Target: Enoyl-CoA hydratase, from Gammaproteobacteria
Target sequence: MPQDLICHHENDGIHHIALNRPKKRNALNIAMMKSLTALLNTINAINTSKGILITANGPAFSAGADLSEMKERPSEITHALLDLVAALEKNQLMMNIMIEEDVFAGAHILIGFAHSVMALESVRFKLPEVERGIWPFLVMSVLKRSMPHKHAWKMMLTAKALDATKACHYGLISDVEDSKDALNQRVNEWSQMVRSLDVTTVKRATHAWSKLDELSYVDGHSMCGKLLLETLQHSEATSLLDF
Starting binder, the first reference: GEDDDDDEEEAKAYLSQLKLLLRILDKNKDNEKNVKAIIAIIQELIEEFIKDHMSDKEAKEIKELLKKAPESKDLKEKVAILKKIVEKLAKIVK

A model of the two together, with the target as the first chain:
């Protein structure tokens, strides 16, 4: 009897997190959100961590926030979701998501914080909230940064599913593959690439990326210039600077 | 739903989180820096569990064990104390 809502394995610095609530289409209940939050915080605290891969077991990648808990415990599930968002914002490791099945509602928050998202061509992306008389507010914040304005509004207003090819074209996801074997190969190549990177440089890059949303153009350049200097002064590979 | 059902579900969620983190801790046991970081996260989660889901009477023995963990200078002893706490929490939650 599967009792774990999240499966976790680590291989050479890549932490694989699998959503594991298939009987409920991986709906994000309070327990799952808290487990993801704690796991993200733990992985980031481990100095040998290099990257994160998120997958899901089941007939959907995730159905989004658990509807019964939204009805019965709206404050508690909202706080759990905001805590998860905070952990995603703090994450300094490269994060990839492998998607083999449809994505709904609040599950798009994970997509919005990932640095890479790779999906099968058959996958559909849907925000059904308006059909339920609610609105995908946290997803809206994510889509504003991820997609062209009019396409994001159309997705939220119509609740129409967006196919994977269009999702990639609009920038919601980064890669589409037409077979599971091709998808697995692309994901493995990504993981090997991340393992080869200098993790300190990657952490500086991901942190700066997150902060750029809060900064003016000029202040963002100033921060990035400082980070460039720190990286050049910290590099062990001075031969990379030889011409 | 009812407060008792919600509280039981959250208690099970905290226990599941703690068990997951203990498994990660065991895989990192030879790296002192990682052990210290994971211990800190586990301690914080136990404190949150006590605050949110236990009466003072239920929590008394757990709180005494939590006080001993920071006093230990041996990481293996700290880990043993945290594992003992999680075992006791598992019996309470059932």
């Amino acid at each position: 009897m599967p009792q774990d809502l999240i499966c976790h394995h680590e291989n050479d610095g890549i932490h694989h997190i699998a959503l594991n609530r298939p009987k409920k289409r991986n709906a994000l209940n309070i327990a799952m959100m808290k487990s993801l939050t704690a796991l993200l915080n733990t992985i980031n605290a481990i100095n040998t961590s290099k990257g994160i891969l998120i997958t899901a077991n089941g007939p959907a990648f995730s159905a989004g926030a658990d509807l019964s808990e939204m009805k019965e415990r709206p404050s508690e599930i909202t706080h759990a979701l905001l805590d998860l968002v905070a952990a995603l914002e703090k994450n300094q490791l490269m994060m990839n998501i492998m998607i083999e099945e449809d994505v709904f509602a609040g599950a798009h928050i994970l997509i919005g914080f990932a640095h890479s998202v790779m999906a099968l061509e058959s996958v559909r992306f849907k925000l059904p909230e308006v059909e339920r008389g609610i609105w995908p507010f946290l997803v809206m914040s994510v889509l504003k940064r991820s997609m062209p304005h009019k396409h994001a509004w159309k997705m939220m207003l119509t609740a129409k599913a967006l196919d994977a090819t269009k999702a990639c074209h609009y920038g919601l996801i980064s890669d589409v593959e037409d077979s599971k074997d091709a998808l697995n190969q692309r994901v493995n190549e990504w993981s090997q690439m991340v393992r080869s990177l200098d993790v300190t440089t990657v952490k500086r890059a991901t942190h700066a990326w997150s902060k750029l949303d809060e900064l003016s153009y000029v202040d963002g350049h100033s921060m990035c210039g400082k980070l460039l200097l720190e990286t050049l002064q910290h590099s062990e590979a001075t031969s990379l600077l030889d011409f | 739903g009812e407060d008792d059902d919600d509280d039981e579900e959250e208690a099970k969620a905290y226990l599941s989180q703690l068990k997951l983190l203990l498994r990660i801790l065991d895989k990192n046991k030879d790296n002192e820096k990682n052990v210290k970081a994971i211990i800190a996260i586990i301690q914080e989660l136990i404190e949150e569990f006590i605050k949110d889901h236990m009466s003072d009477k239920e929590a008394k023995e757990i709180k005494e064990l939590l006080k001993k963990a920071p006093e230990s200078k041996d990481l293996k002893e700290k880990v043993a104390i945290l594992k003992k706490i999680v075992e006791k929490l598992a019996k309470i939650v059932k």

All structures and outcomes here are computed, not measured: each effect is read by comparing how a structure prediction model scores the interface with and without the mutations.

## Trial 1: G1S/I41Q

G1 sits in the loop at the binder's N-terminus and has no steady contact with the target. I41, on helix 2, packs against the target's N41 and T42. The trial puts serine at 1 and glutamine at 41.

Relative to the reference, G1S/I41Q is predicted to make the interaction with the target stronger. S1 still touches nothing steadily, while Q41 keeps its packing on T42 but not on N41. A plausible reason is polarity: glutamine suits a patch of asparagine and threonine better than a purely greasy side chain does. Both mutations carry forward into the new reference.

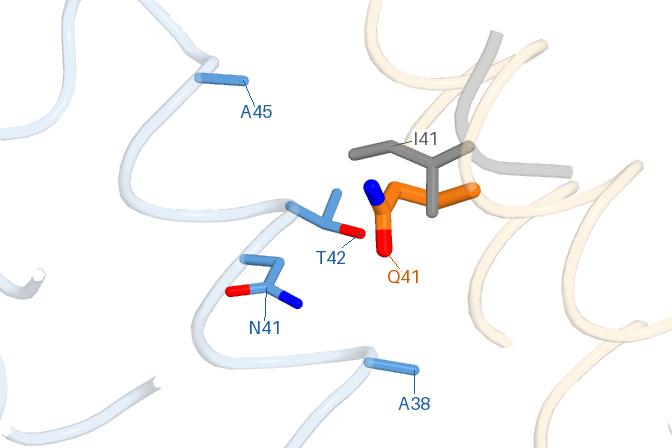
I41Q, with the old side chain in gray, the new one in orange and the target's A38, N41, T42 and A45 in blue. Dashes in these pictures mark polar contacts in a single prediction; the text goes by what most predictions agree on, which may be fewer bonds.

## Trial 2: D4E/E8L

Both positions lie in the acidic first turns of helix 1, and neither D4 nor E8 holds a steady contact with the target. D4E keeps the negative charge and lengthens the side chain; E8L swaps a charge for a greasy group.

Against the reference, D4E/E8L likely ties on binding. Neither new side chain finds the target. Elsewhere, the binder's A13 loses its packing on the target's L5, and D52 no longer sits near the like-charged E76. The simplest reading is that positions 4 and 8 face away from the interface. The reference is unchanged.

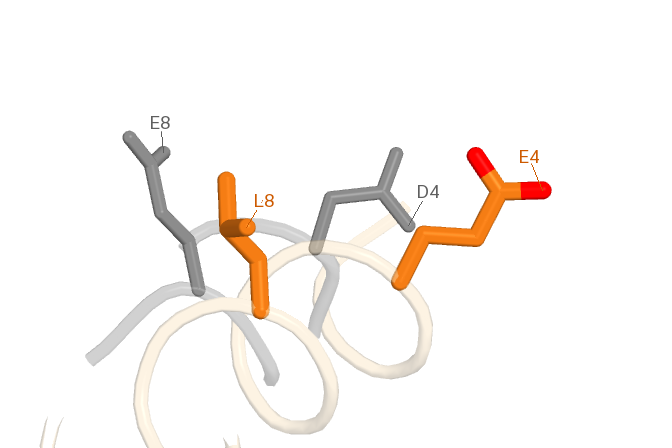
D4E and E8L, with no target residue close enough to be drawn.

## Trial 3: E2M/K29R

E2 is in the N-terminal loop and K29 in the loop between helices 1 and 2. Neither has a steady target contact in the reference. Methionine removes a negative charge at 2; arginine preserves the positive charge at 29.

As long as E2M/K29R is included, the binder is expected to track the reference closely. M2 only grazes the target's R73, and R29 still contacts nothing. So slight a touch probably adds little, which fits the tie. Neither mutation is kept.

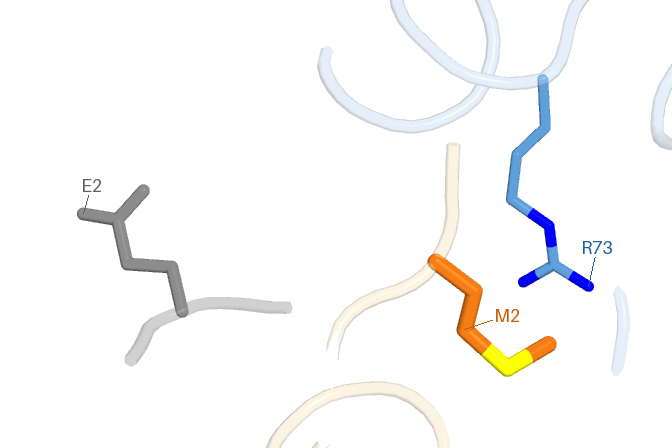
E2M beside the target's R73, with the old binder laid onto the new pose.

## Trial 4: I24L/K27E/N31Q/N34Y

These four positions run from the end of helix 1, through the loop, into helix 2. I24 packs on the target's H8, K27 forms a salt bridge with the target's E10, and N31 hydrogen-bonds to N47. N34 packs on I46 and hydrogen-bonds to N47, including its backbone.

Scored I24L/K27E/N31Q/N34Y. Verdict: a large predicted loss. The model settles on no trustworthy placement for this variant, so no new contacts can be read. K27E would put a negative charge where a positive one met the target's E10, and N34Y replaces a small polar group with a bulky aromatic one. Either could hurt, but the trial can't separate them. The reference stands.

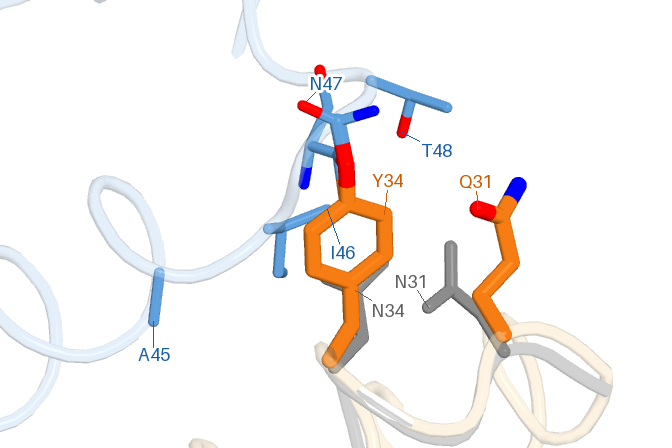
N34Y and N31Q, with the target's A45, I46, N47 and T48 drawn.

## Trial 5: A13G/I81L

A13, on helix 1, packs its small side chain on the target's L5. I81 is on helix 4, with no steady target contact. The trial trims 13 to glycine and exchanges one aliphatic residue for another at 81.

Relative to the reference, A13G/I81L is predicted to make the interaction with the target weaker. G13 merely brushes A31, L81 contacts nothing, and K27 loses its salt bridge with the target's E10. Glycine has no side chain to cover L5, which may contribute, though that same contact also disappears in the tied trials 2 and 3. The reference remains in place.

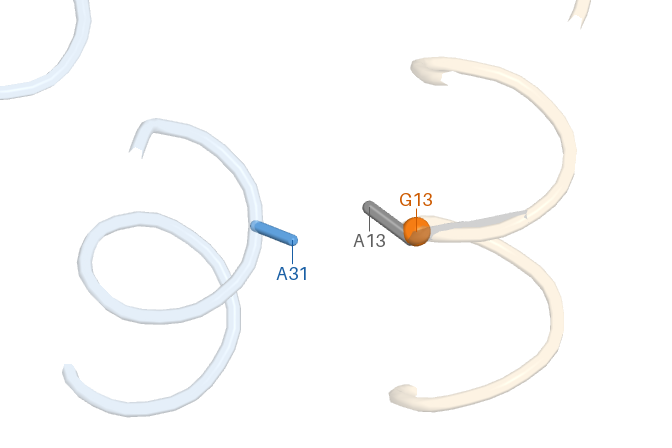
A13G beside the target's A31, with the old binder laid onto the new pose.

## Trial 6: E9Y/Q41T

E9, on helix 1, forms a salt bridge with the target's R21. Q41, brought in by trial 1, packs on T42. Tyrosine replaces the acid at 9, and the shorter threonine replaces glutamine at 41.

Against the reference, E9Y/Q41T likely loses heavily on binding. Y9 packs on the target's P2 and L5, while T41 packs on A38 and hydrogen-bonds to T42. The binder's N28 also gains packing on I46. These new contacts evidently don't compensate; losing the negative charge opposite R21 is a likely part of the cost. Neither mutation is carried forward.

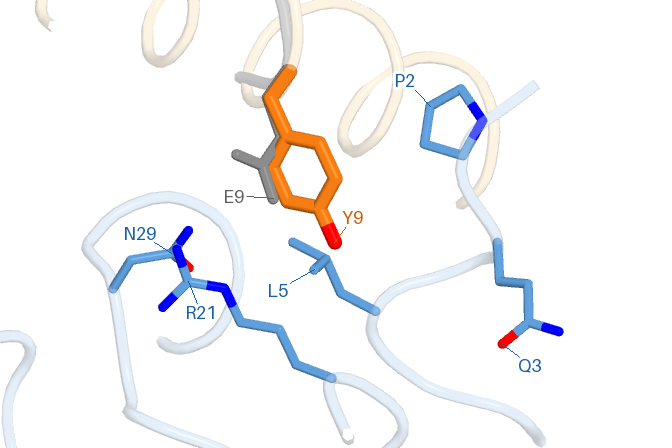
E9Y, with the target's P2, Q3, L5, R21 and N29 drawn.

## Trial 7: E10D/R23F

The binder's E10, on helix 1, forms a salt bridge with the target's R73. R23, further along the same helix, has no steady target contact. E10D keeps the charge on a shorter side chain; R23F trades a positive charge for an aromatic ring.

As long as E10D/R23F is included, the binder is expected to underperform the reference by a wide margin. D10 still pairs with R73 but now sits close to the like-charged E69, and F23 touches nothing. K27 loses its salt bridge with the target's E10. The shorter acid may be less well placed between R73 and E69, but R23F could share the blame. The reference is kept.

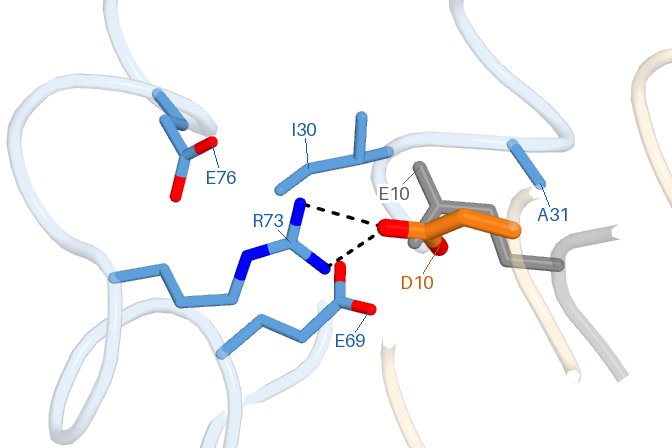
E10D, with the target's I30, A31, E69, R73 and E76 drawn.

## Trial 8: R23G/Q41S

R23 again has no steady contact to lose, and Q41 packs on the target's T42. This time glycine goes in at 23 and serine at 41.

Scored R23G/Q41S. Verdict: a predicted loss. G23 contacts nothing, and S41 exchanges packing on T42 for a hydrogen bond to it. Serine is polar but small, so it probably covers less of the target than glutamine; threonine, also shorter, fits the same reading. The effect of R23G isn't isolated. The reference does not move.

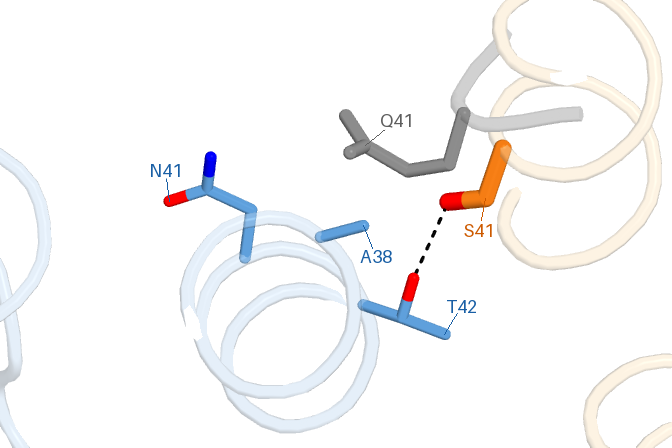
Q41S, with the target's A38, N41 and T42 drawn.

## Trial 9: R23L/I24L

These neighbors sit on helix 1. R23 has no steady target contact, whereas I24 packs on the target's H8. Both become leucine.

Relative to the reference, R23L/I24L is predicted to make the interaction with the target weaker. L23 finds no partner, yet L24 packs on both H8 and I46, one more residue than before. The contacts at these two positions therefore don't explain the drop, and the pair can't show which mutation causes it. The reference stays.

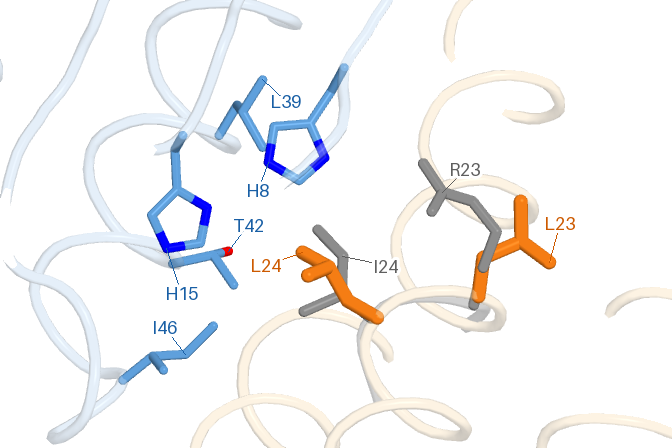
I24L and R23L, with the target's H8, H15, L39, T42 and I46 drawn.

## Trial 10: A37G/E48L

Both residues are on helix 2. A37 lightly touches the target's A45, and E48 forms a salt bridge with K34. Glycine removes the small side chain at 37; leucine removes the charge at 48.

Against the reference, A37G/E48L likely loses heavily on binding. No reliable placement emerges, so the new residues' contacts are unknown. Leucine cannot pair with K34 as glutamate does, a reasonable suspect, but A37G is untested alone. Both mutations are dropped.

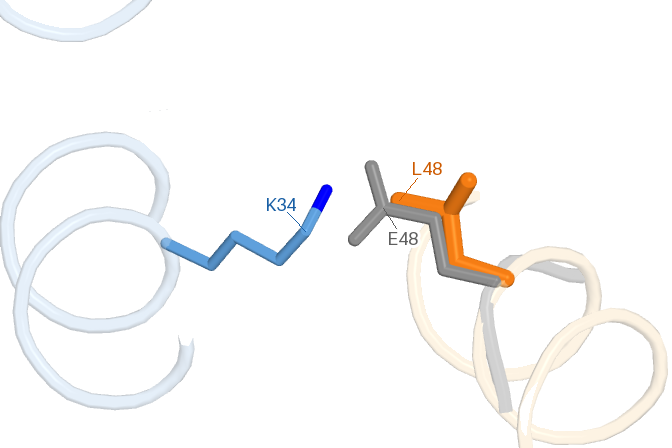
E48L beside the target's K34, with the variant laid onto the earlier design's pose.

## Trial 11: I24N/N34D

I24 packs on the target's H8. N34 packs on I46 and hydrogen-bonds to N47, including its backbone. The trial makes 24 polar and gives 34 a negative charge at almost unchanged size.

As long as I24N/N34D is included, the binder is expected to underperform the reference badly. Again the model commits to no clear pose. Asparagine is a poor substitute for a greasy side chain in a packed spot, and the added charge at 34 may also be unwelcome; the two effects remain tangled. The reference is retained.

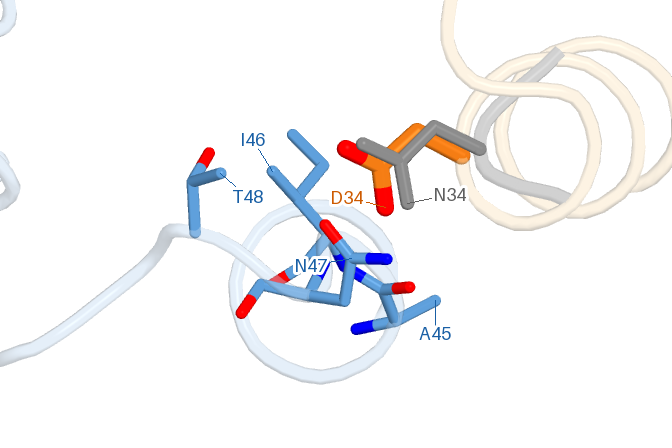
N34D, with the target's A45, I46, N47 and T48 drawn and the variant laid onto the earlier design's pose.

## Trial 12: D7R/L20I

D7, near the start of helix 1, has no steady target contact. L20, in the middle of that helix, packs on the target's H8. D7R reverses a charge; L20I only changes the shape of an aliphatic side chain.

Scored D7R/L20I. Verdict: a predicted gain. R7 forms a salt bridge with the target's E76, though it also sits near the like-charged R73, and I20 still packs on H8. The binder's E9 gains a hydrogen bond to N29, while E2 and D6 now lie near the target's acidic E72 and E69. The new pairing with E76 is a likely contributor, but L20I may help too. Both mutations enter the new reference.

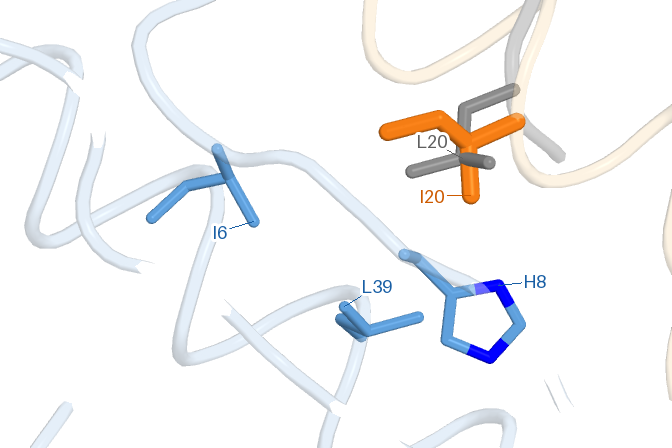
L20I, with the target's I6, H8 and L39 drawn.

## Trial 13: E2Y/Q17L/I20H/I38L

In the current reference, E2 sits near the like-charged E72. Q17 packs on the target's S35 and A38, I20 on H8, and I38, on helix 2, on I46. The trial installs tyrosine, leucine, histidine and leucine respectively.

Relative to the reference, E2Y/Q17L/I20H/I38L is predicted to make the interaction with the target weaker. Y2 has no steady contact, L17 packs on S35 and L39, H20 adds a hydrogen bond to H8 while still packing on it, and L38 stays on I46. E9 loses its hydrogen bond to N29. Putting a polar ring at 20 may cost some greasy packing, but four simultaneous changes leave the cause open. The reference holds.

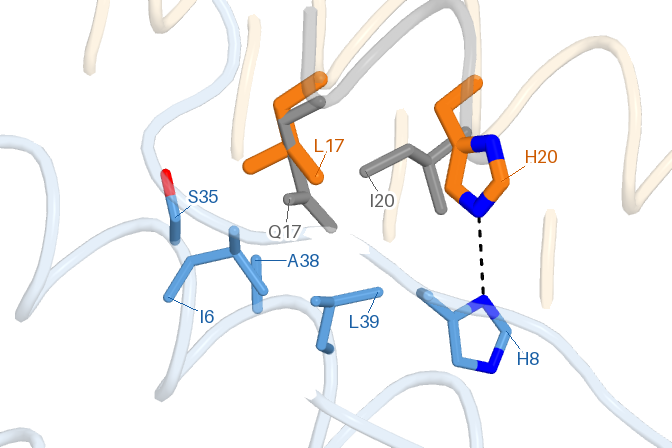
Q17L and I20H, with the target's I6, H8, S35, A38 and L39 drawn.

## Trial 14: E2M/I24L/K33A/A90E

E2 lies near the target's E72, I24 packs on H8, and K33, early in helix 2, just reaches N47. A90, on helix 4, has no steady target contact. Two of these mutations, E2M and I24L, have appeared before in other company.

Against the reference, E2M/I24L/K33A/A90E likely wins on binding. M2 packs on R73, L24 packs on H8 and I46, A33 still only skims N47, and E90 contacts nothing. Removing the negative charge near E72 is a plausible help, but the gain belongs to the set. All four mutations join the new reference.

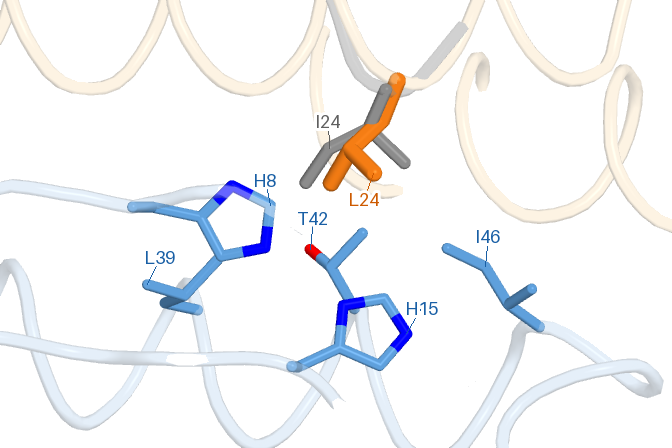
I24L, with the target's H8, H15, L39, T42 and I46 drawn.

## Trial 15: Y14I/A40E

Y14, on helix 1, hydrogen-bonds to the target's K34. A40, on helix 2, has no steady target contact. Isoleucine removes the polar aromatic group at 14, and glutamate adds a charge at 40.

As long as Y14I/A40E is included, the binder is expected to track the reference closely. I14 and E40 contact nothing steadily, and D52 also loses its salt bridge with K34. The lost contacts would suggest a penalty, so they don't explain the tie. The reference is unchanged.

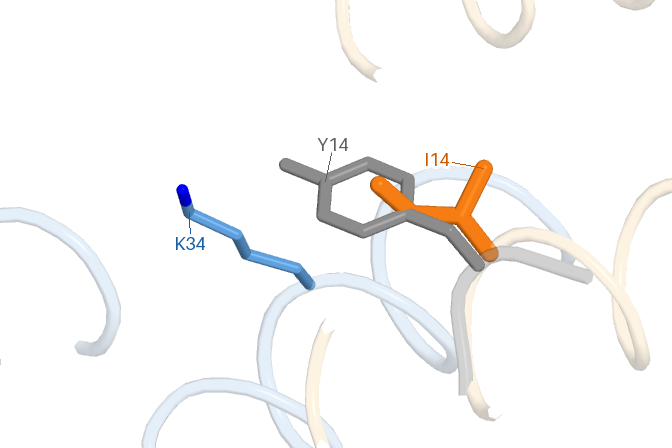
Y14I beside the target's K34.

## Trial 16: D3T/K84Q

D3 is in the N-terminal loop and K84 on helix 4, both without steady target contacts. Each mutation replaces a charged side chain with a neutral polar one.

Scored D3T/K84Q. Verdict: predicted neutral. Neither T3 nor Q84 meets the target, though the binder's E10 loses its packing on A31. Both positions probably lie outside the working interface. The reference remains.

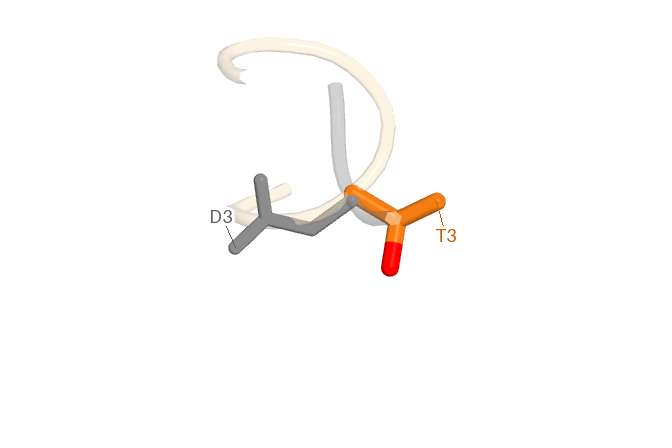
D3T, with no target residue close enough to be drawn.

## Trial 17: Q17L/L24P

Q17 packs on the target's S35 and A38, and L24 on H8 and I46. Leucine returns at 17, now alongside proline at 24, well inside helix 1.

Relative to the reference, Q17L/L24P is predicted to make the interaction with the target much weaker. L17 keeps only S35, and P24 barely reaches I46. R23 gains a hydrogen bond to the backbone of H8, without rescuing the design. Proline is a smaller side chain than leucine and fits poorly inside a helix, so it is the likelier culprit, though not an isolated one. Neither mutation is kept.

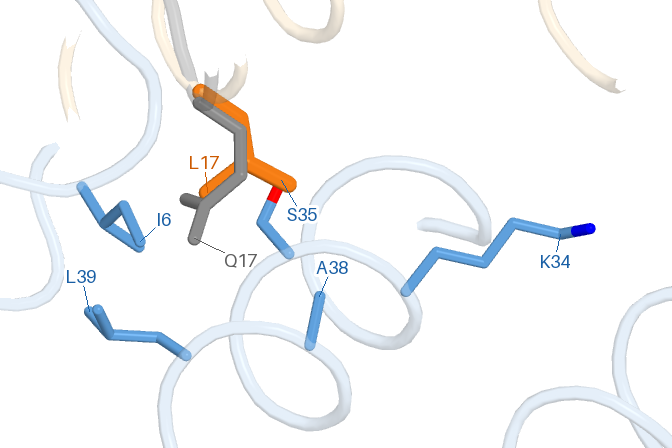
Q17L, with the target's I6, K34, S35, A38 and L39 drawn.

## Overall best and lessons

The best design is the one from trial 14, predicted to be far better than the start. It carries G1S, E2M, D7R, L20I, I24L, K33A, I41Q and A90E.

Final binder: SMDDDDREEEAKAYLSQLKILLRLLDKNKDNEANVKAIIAQIQELIEEFIKDHMSDKEAKEIKELLKKAPESKDLKEKVAILKKIVEKLEKIVK

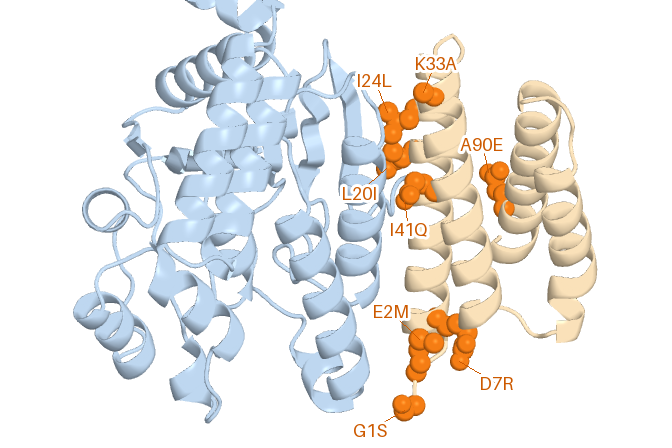
The whole final complex, with the target in pale blue, the binder in pale orange and the side chains that differ from the start as orange spheres.

The predictions favor a binder that lays helices 1 and 2 against this target, with greasy side chains at the center and matched charges around them. Positions 20, 21 and 24 face H8, T42 and I46. Isoleucine or leucine serves at 20 and 24; histidine at 20, and asparagine or proline at 24, appear only in losing sets. Leucine at 24 has a mixed record, so its company matters. Position 21 is never varied.

On helix 2, asparagine at 34 meets I46 and N47, and both replacements, tyrosine and aspartate, come with large losses. Position 41 favors glutamine, long and polar, over isoleucine, serine or threonine, though each comparison includes a second mutation.

At the edge, glutamates at 9 and 10 answer the target's R21 and R73, and glutamate at 48 can answer K34. Arginine at 7 can pair with E76, and neutral methionine at 2 avoids crowding E72. Avoid discarding these charge pairs for new greasy contacts, as E9Y does. The hydrogen bond from Y14 looks less essential, since Y14I/A40E ties.

Contact alone is an incomplete guide. R23 touches nothing steadily in the reference, yet phenylalanine, glycine and leucine there all occur in losing pairs, so keeping arginine is the cautious choice. Positions 3, 4, 8, 29 and 84 seem tolerant of the changes tried.